The target is a DUF4157 domain-containing protein from Candidatus Jorgensenbacteria.

Target sequence: MGSRNMKKIAFVLNLPWSLAGLFYSLLMLPRNIKTDKLQFVMVLRVRRLWINEVVLRRRVRGFTLGNTILLSDVADNNTYDHEIVHVRQFMKEPFIFPLFYCFEFIKHGYQNSKYEKEAYQRTNE

Starting nanobody, numbered sequentially: DVQLVESGGGVVQPGGSLRLSCVASGYTDDPDYMGWYRQAPGKEREKVAHIRPSGSANYADSAKGRFTISRDESKNTVYLQMNSLRPEDTAAYYCRALDLLLYANYWGQGTLVTVSS

The two are predicted to dock like this:
């Protein structure tokens, strides 16, 4: 099975989360939507990720749910590169990844989460 | 299987230009990134730039404004146009292809760039 077919299957399995990300973005008034079929992502730009910022009580530049990436006004190329790592993490454990992420976050927190450490590492490589 | 072959390195005076080429073969799918890295003597390898399948690019601070990464229309070749070269740009330059999902990480053999009077 070719790598493209595996990516298509993972994309389909993540559709419930990817659509949740799309609808979530509607609460924050998205200004732009673009899809990248070659990277299997849908990118939505919002002015601020204000819901995330209220919940986390810090500035948030980007957010990923399934194969959907949300980027704020202050996101840059490094922000996108960080979020694409999360998309690939979602694709490695299609549909069920949020459970693994939440468990890791609860146990170790954001800064020590292996998923966040990987995303920062890959962005800086 | 997948092979990356760099070319275009050489010796150039400060302020000069070089264009590096990386020819990719053996791909069945587009990788998440293709890019250029460099390693100066005694230093760790560092990213110079990468390009996504869409054609958009991300540059290291040291490369912004002087270097341009691009792809040909066939997407088999990735270029690094290096302008306003400085002695600190002297390094071995490596082409990289990376697929984050498969952790398929491919490197070329490197091409030497020397910027010297």
């Amino acid at each position: 099975m070719g790598s493209r077919n595996m990516k298509k299957i993972a994309f389909v399995l993540n559709l419930p989360w990817s659509l949740a990300g799309l609808f979530y973005s509607l609460l924050m008034l998205p200004r732009n939507i673009k899809t990248d079929k070659l990277q299997f992502v849908m990118v939505l730009r919002v002015r601020r990720l204000w819901i995330n910022e209220v919940v986390l009580r810090r500035r948030v530049r980007g957010f990923t749910l399934g194969n959907t990436i949300l980027l704020s006004d202050v996101a840059d190329n490094n922000t996108y590169d960080h979020e694409i790592v999360h998309v690939r993490q979602f694709m490695k454990e299609p549909f069920i990844f949020p459970l693994f992420y939440c468990f890791e976050f609860i146990k170790h927190g954001y800064q020590n989460s292996k998923y966040e450490k990987e995303a920062y590492q890959r962005t800086n490589e | 299987d997948v092979q990356l072959v760099e070319s275009g390195g050489g010796v150039v005076q400060p302020g000069g230009s070089l264009r590096l080429s990386c020819v990719a073969s053996g791909y069945t799918d587009d990788p998440d990134y293709m890019g250029w890295y460099r390693q100066a003597p005694g230093k760790e390898r560092e990213k110079v730039a990468h390009i996504r399948p869409s054609g958009s690019a991300n540059y290291a601070d040291s490369a912004k404004g002087r270097f341009t990464i691009s792809r040909d229309e066939s997407k088999n070749t990735v270029y690094l146009q290096m302008n306003s070269l400085r002695p600190e740009d002297t390094a071995a330059y490596y082409c990289r292809a990376l697929d984050l999902l498969l952790y398929a990480n491919y490197w070329g053999q490197g091409t030497l760039v020397t910027v010297s009077s």

All structures and binding effects here were computed, not measured, and could be wrong.

The first design paired H50D with S54D in CDR2. H50 hydrogen-bonded to target D81, while S54 only grazed target D36. Per the model, binding moved sharply downward relative to the starting parent. No reliable pose emerged. Both new carboxylates would have faced acidic target residues, so repulsion is plausible.

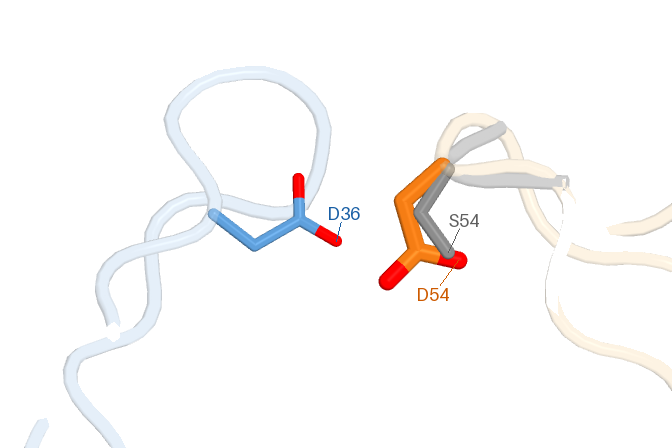
S54D near target D36, overlaid on the parent's pose, with the old side chain gray, the new one orange and target residues blue. Throughout, dashed lines are the polar contacts of just the one model drawn; only those that persist from model to model count as bonds in the text.

Next came D32I with Y103E. In CDR1, D32 formed a salt bridge with target R88 and a backbone hydrogen bond to Q39. In CDR3, Y103 hydrogen-bonded to target K92 and E118 and lay against K92 and R122. Introduced into this binder, the pair was a major predicted setback. The model could not place the nanobody with confidence. Isoleucine cannot keep a salt bridge, and glutamate may have repelled target E118.

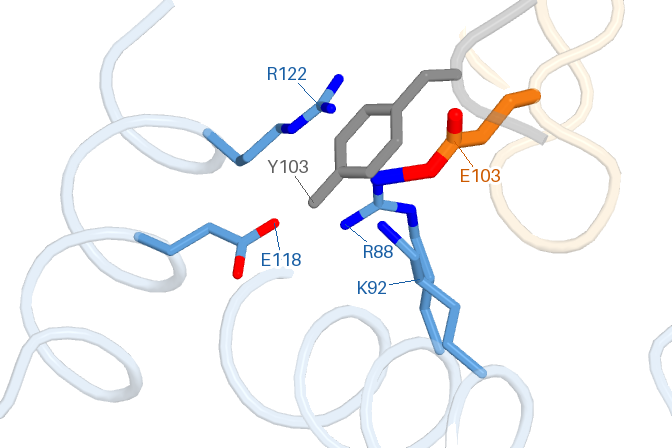
Y103E with target R88, K92, E118 and R122.

L101D changed a CDR3 leucine nestled among target M6, K7, M91 and K92. Predicted binding deteriorated badly versus the parent, and no dependable pose remained. Despite the two lysines, this patch probably wants a nonpolar partner for its methionines and the lysines' hydrocarbon stems.

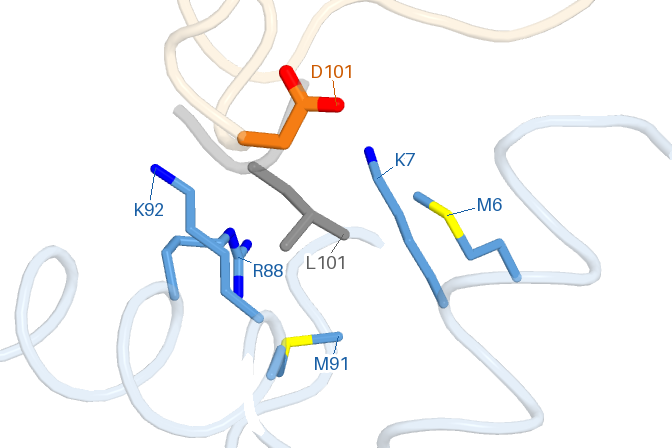
L101D overlaid on the parent's pose, among target M6, K7, M91 and K92.

D32N and Y33F removed the charge that paired with target R88 and the hydroxyl of a tyrosine that touched and hydrogen-bonded to target D81. Modelled binding fell far below the parent's. The pose was uncertain, and either lost polar interaction could have been responsible.

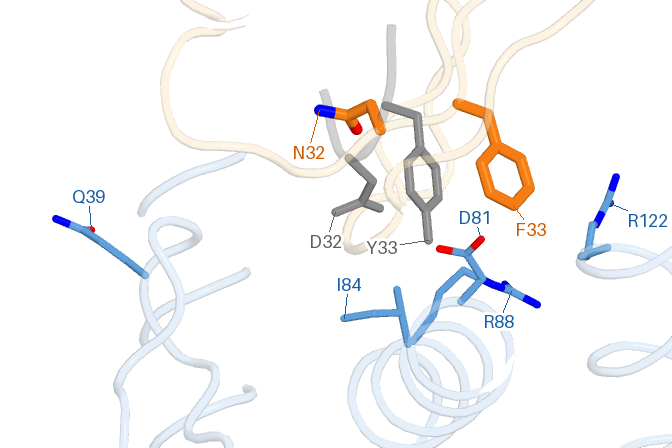
Y33F and D32N with target Q39, D81 and R88.

Another CDR1 design combined D29S with Y33S. D29 sat against target S3 and R4 and hydrogen-bonded to both, while Y33 held target D81. The combination was a large setback for predicted binding. No convincing pose was found, perhaps because two attachment points were trimmed together.

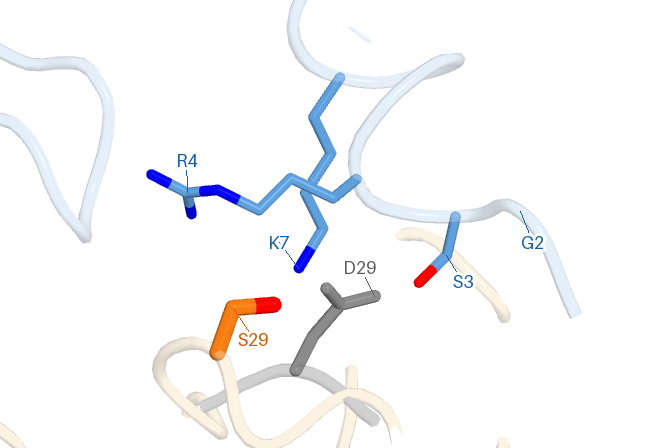
D29S with target G2, S3, R4 and K7.

Y33S was then paired with N105D, at a CDR3 position with no lasting target contact. Computed binding deteriorated steeply, again without a trustworthy pose. Losing the tyrosine's hold on target D81 may have mattered in this parent, though N105D could also have contributed.

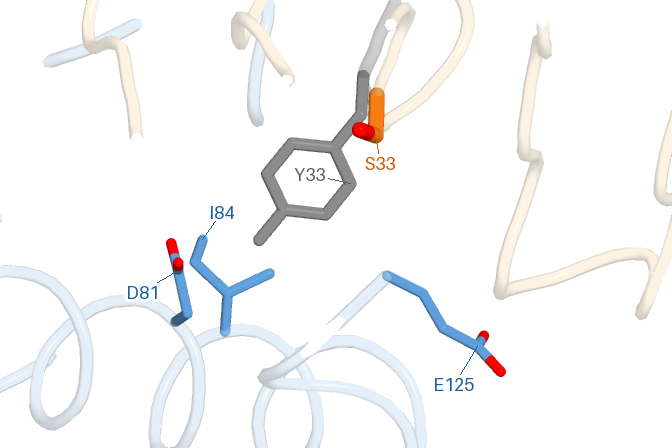
Y33S with target D81, I84 and E125.

T28D in CDR1 and L98T in CDR3 changed two residues that had no steady contact with the target. Per the model, binding moved sharply upward, and this design became the parent. The pose shifted, with D28 brushing target S3 and R4, and T98 brushing target R122. Binder D29 gained a salt bridge to target K7, and binder H50 settled against target E125. Binder Y33 left target D81 for the backbone of R122, and binder D32 lost its bond to target Q39. Extra negative charge may suit the target's basic N-terminus, but neither mutation was tested alone.

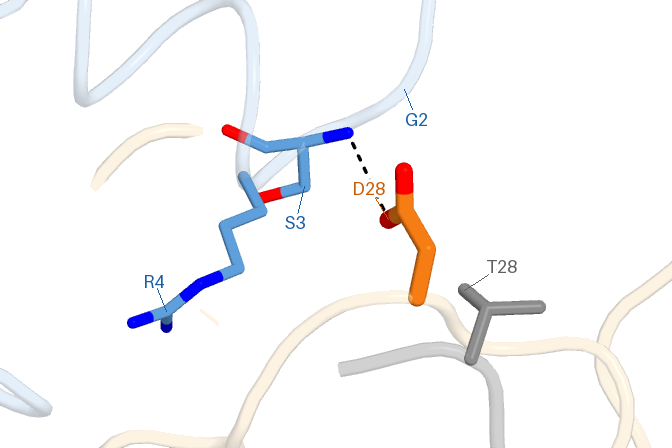
T28D with target G2, S3 and R4.

L100N replaced a CDR3 leucine resting on target V85, R88 and R122. It was a severe predicted setback and left the pose unresolved. Asparagine is similar in size but polar, so it probably made a poor cover for the valine and the arginine stems.

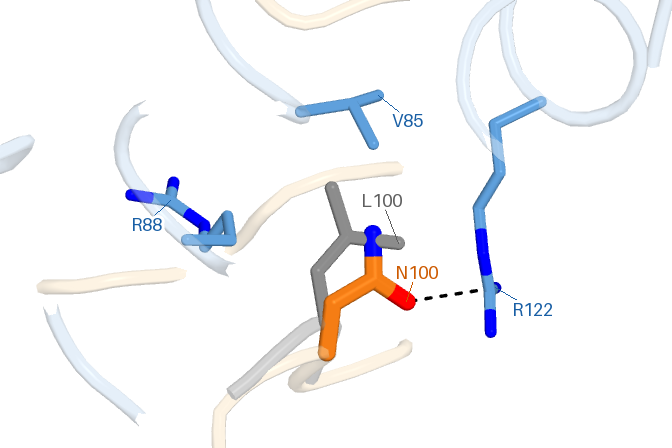
L100N with target V85, R88 and R122.

D29N came with L102F. D29 now formed salt bridges with target R4 and K7 and a hydrogen bond to S3, while L102 in CDR3 touched target M6. Predicted binding held about steady, and the parent was kept. N29 hydrogen-bonded to target R4, F102 lay against target S3 and K7, and binder D28 gained a bond to target S3. These contacts may have offset the lost salt bridges.

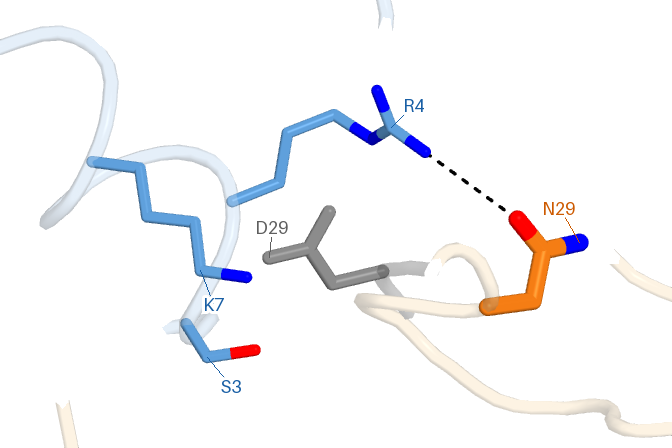
D29N with target S3, R4 and K7.

The next design joined Y33S to M34F. Y33 was bonded to the backbone of target R122, and M34 made no regular target contact. Modelled binding moved upward, and both mutations were carried forward. Neither new residue kept a contact with the target. Elsewhere, binder D32 took over the salt bridge to target K7 from D29, binder R52 met target T123, and binder S56 hydrogen-bonded to target N77. The benefit seems indirect. Y33S may have been tolerable here because the tyrosine had already left target D81, or because F34 accompanied it.

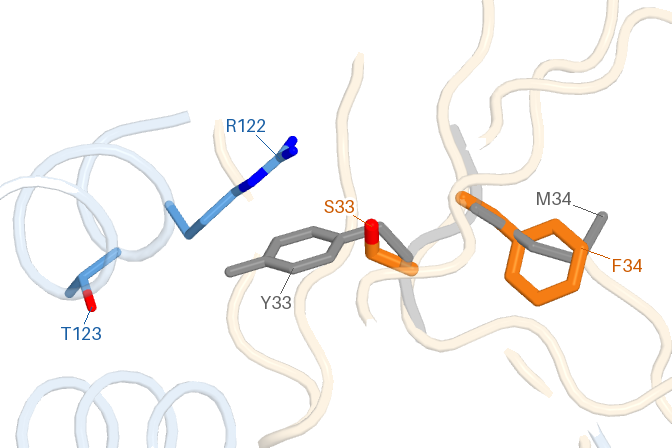
Y33S and M34F with target R122 and T123.

D29S was then made alone, with D29 by now only skimming target R4. It was a predicted improvement and gave the new parent. S29 made a backbone hydrogen bond to target R4, while binder D28 gained bonds to the backbones of target G2 and N5. The smaller, neutral residue may have let its neighbor settle in. Unlike in the starting design, the aspartate had little left to lose.

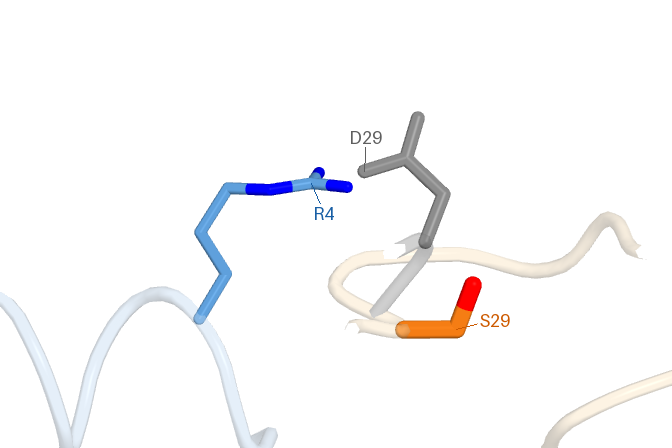
D29S beside target R4.

D99L and L101I altered two CDR3 residues. D99 hydrogen-bonded to target S3, and L101 filled the target's M6, K7, M91 and K92 patch, with a backbone bond to K92. Computed binding deteriorated greatly. L99 merely grazed target S3, I101 lost target M6 and the backbone bond, and binder D30 came away from target R4 and K7. The lost polar group, isoleucine's different branching or both may have been to blame.

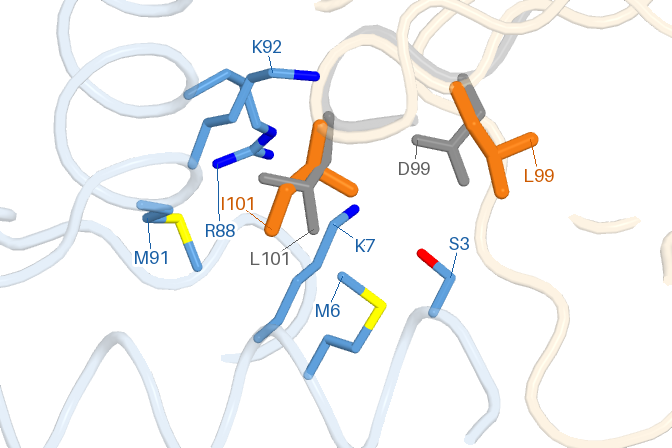
L101I and D99L with target S3, M6, K7, M91 and K92.

D32S was combined with P53Q. D32 bridged target K7 and R88, while P53 in CDR2 leaned on target I84 and made a backbone bond to Q39. Per the model, binding dropped far below the parent's, with no credible pose. Serine cannot form those salt bridges, and glutamine may have loosened a turn that proline held rigid.

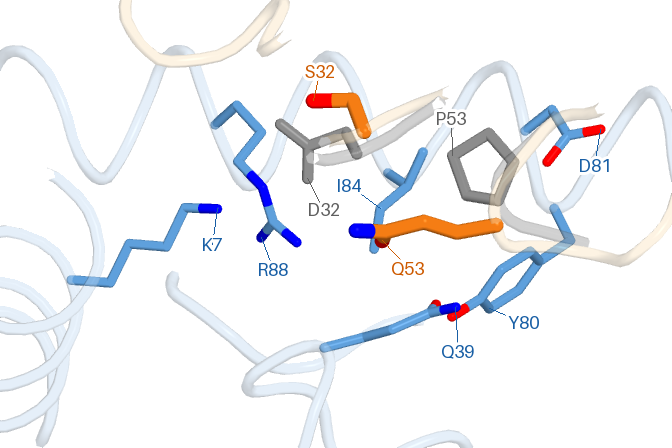
P53Q and D32S overlaid on the parent's pose, with target K7, Q39, I84 and R88.

The reversion D28T came with L102D. D28 had a web of hydrogen bonds across target G2, S3, R4 and N5, and L102 rested on target S3 and M6. The pair was a heavy predicted setback. T28 touched only target S3, D102 just reached target K92, and binder D32 lost its salt bridge to target K7. Aspartate may cap the start of this target helix better than threonine, and a charge likely suits M6 poorly.

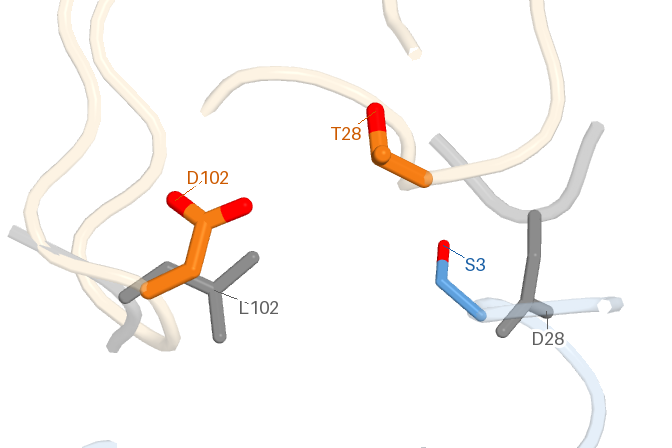
D28T and L102D near target S3, with the parent overlaid on the new pose.

R52F and P53E changed adjacent CDR2 residues. R52 formed a salt bridge with target D81 and hydrogen bonds to N78 and the T123 backbone, while P53 contacted target Q39 and I84. Predicted binding deteriorated drastically, and no pose was reliable. Trading a positive charge for a negative one near target D81 was probably unfavorable, as was losing the proline.

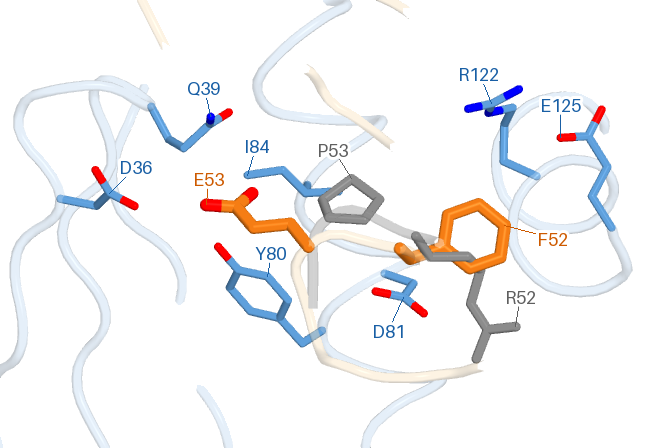
R52F and P53E with target Q39, Y80, D81 and I84.

S54D returned alongside Y103K. S54 now touched target N77 and Y80 and hydrogen-bonded to D81, while Y103 lay on target K92 and bonded to E118. Modelled binding moved steeply downward. The pose shifted, leaving D54 barely in reach of target K34 and rearranging binder D28's bonds. K103 formed a salt bridge with target E118 but lost K92. Repulsion from target D81 and loss of the aromatic ring are both plausible causes.

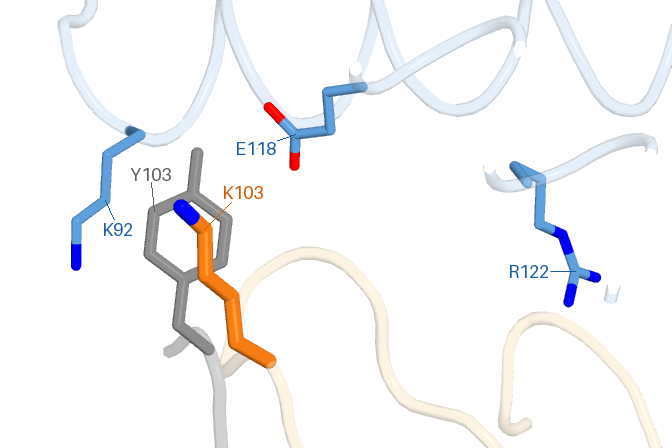
Y103K with target K92, E118 and R122.

P53K changed only the proline that contacted target Q39 and I84. It was a large setback for predicted binding. K53 found no steady partner, and binder S54 lost its contact with target N77 and its backbone bond to D81. This suggests that proline both covers target I84 and positions the surrounding loop.

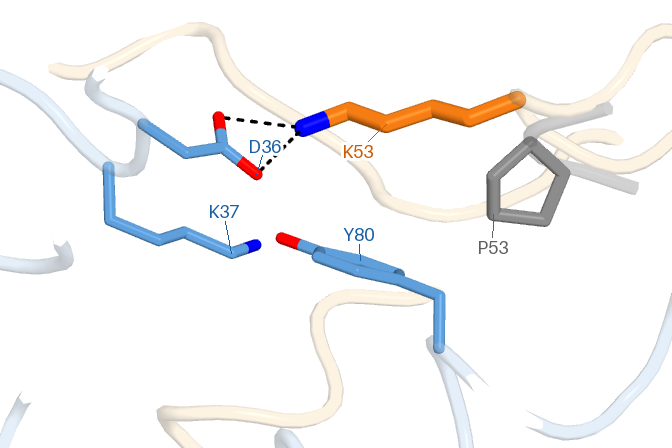
P53K near target D36, K37 and Y80, with the parent overlaid on the new pose.

The best design carried T28D, D29S, Y33S, M34F and L98T. It had a confidently modelled interface and was predicted to bind far better than the start.

Final sequence: DVQLVESGGGVVQPGGSLRLSCVASGYDSDPDSFGWYRQAPGKEREKVAHIRPSGSANYADSAKGRFTISRDESKNTVYLQMNSLRPEDTAAYYCRATDLLLYANYWGQGTLVTVSS

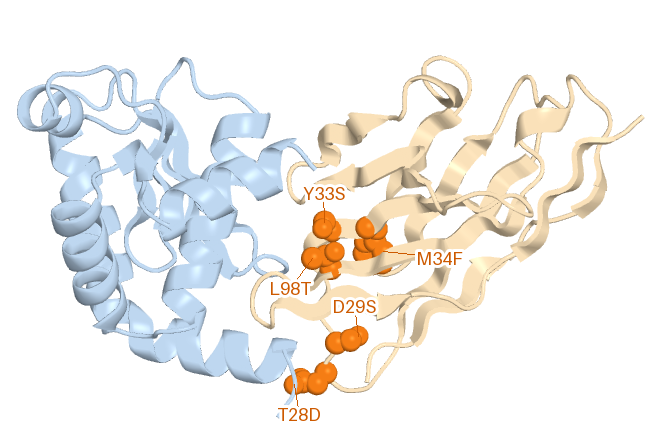
The final complex, with the target pale blue, the binder pale orange and the mutated side chains as orange spheres.

For this target, the predictions favor an acidic CDR1. Binder D28 bonds to the target's N-terminal backbone, D30 pairs with target K7, and D32 pairs with target K7 and R88. A small, neutral serine suits binder position 29 once D28 is present and the pose has shifted.

In CDR2, they favor R52 against target D81, proline at 53 against target I84, and a small hydrogen-bonding residue at 54. In CDR3, they favor leucines at 100 and 101, a hydrophobic residue at 102, and Y103 between target K92 and E118, with D99 bonding to target S3. Binder positions 100, 101 and 53 have the clearest support, since each was mutated alone.

The predictions argue against acidic residues near target D81, polar or charged replacements for the CDR3 leucines, and giving up P53 or the charge on D32.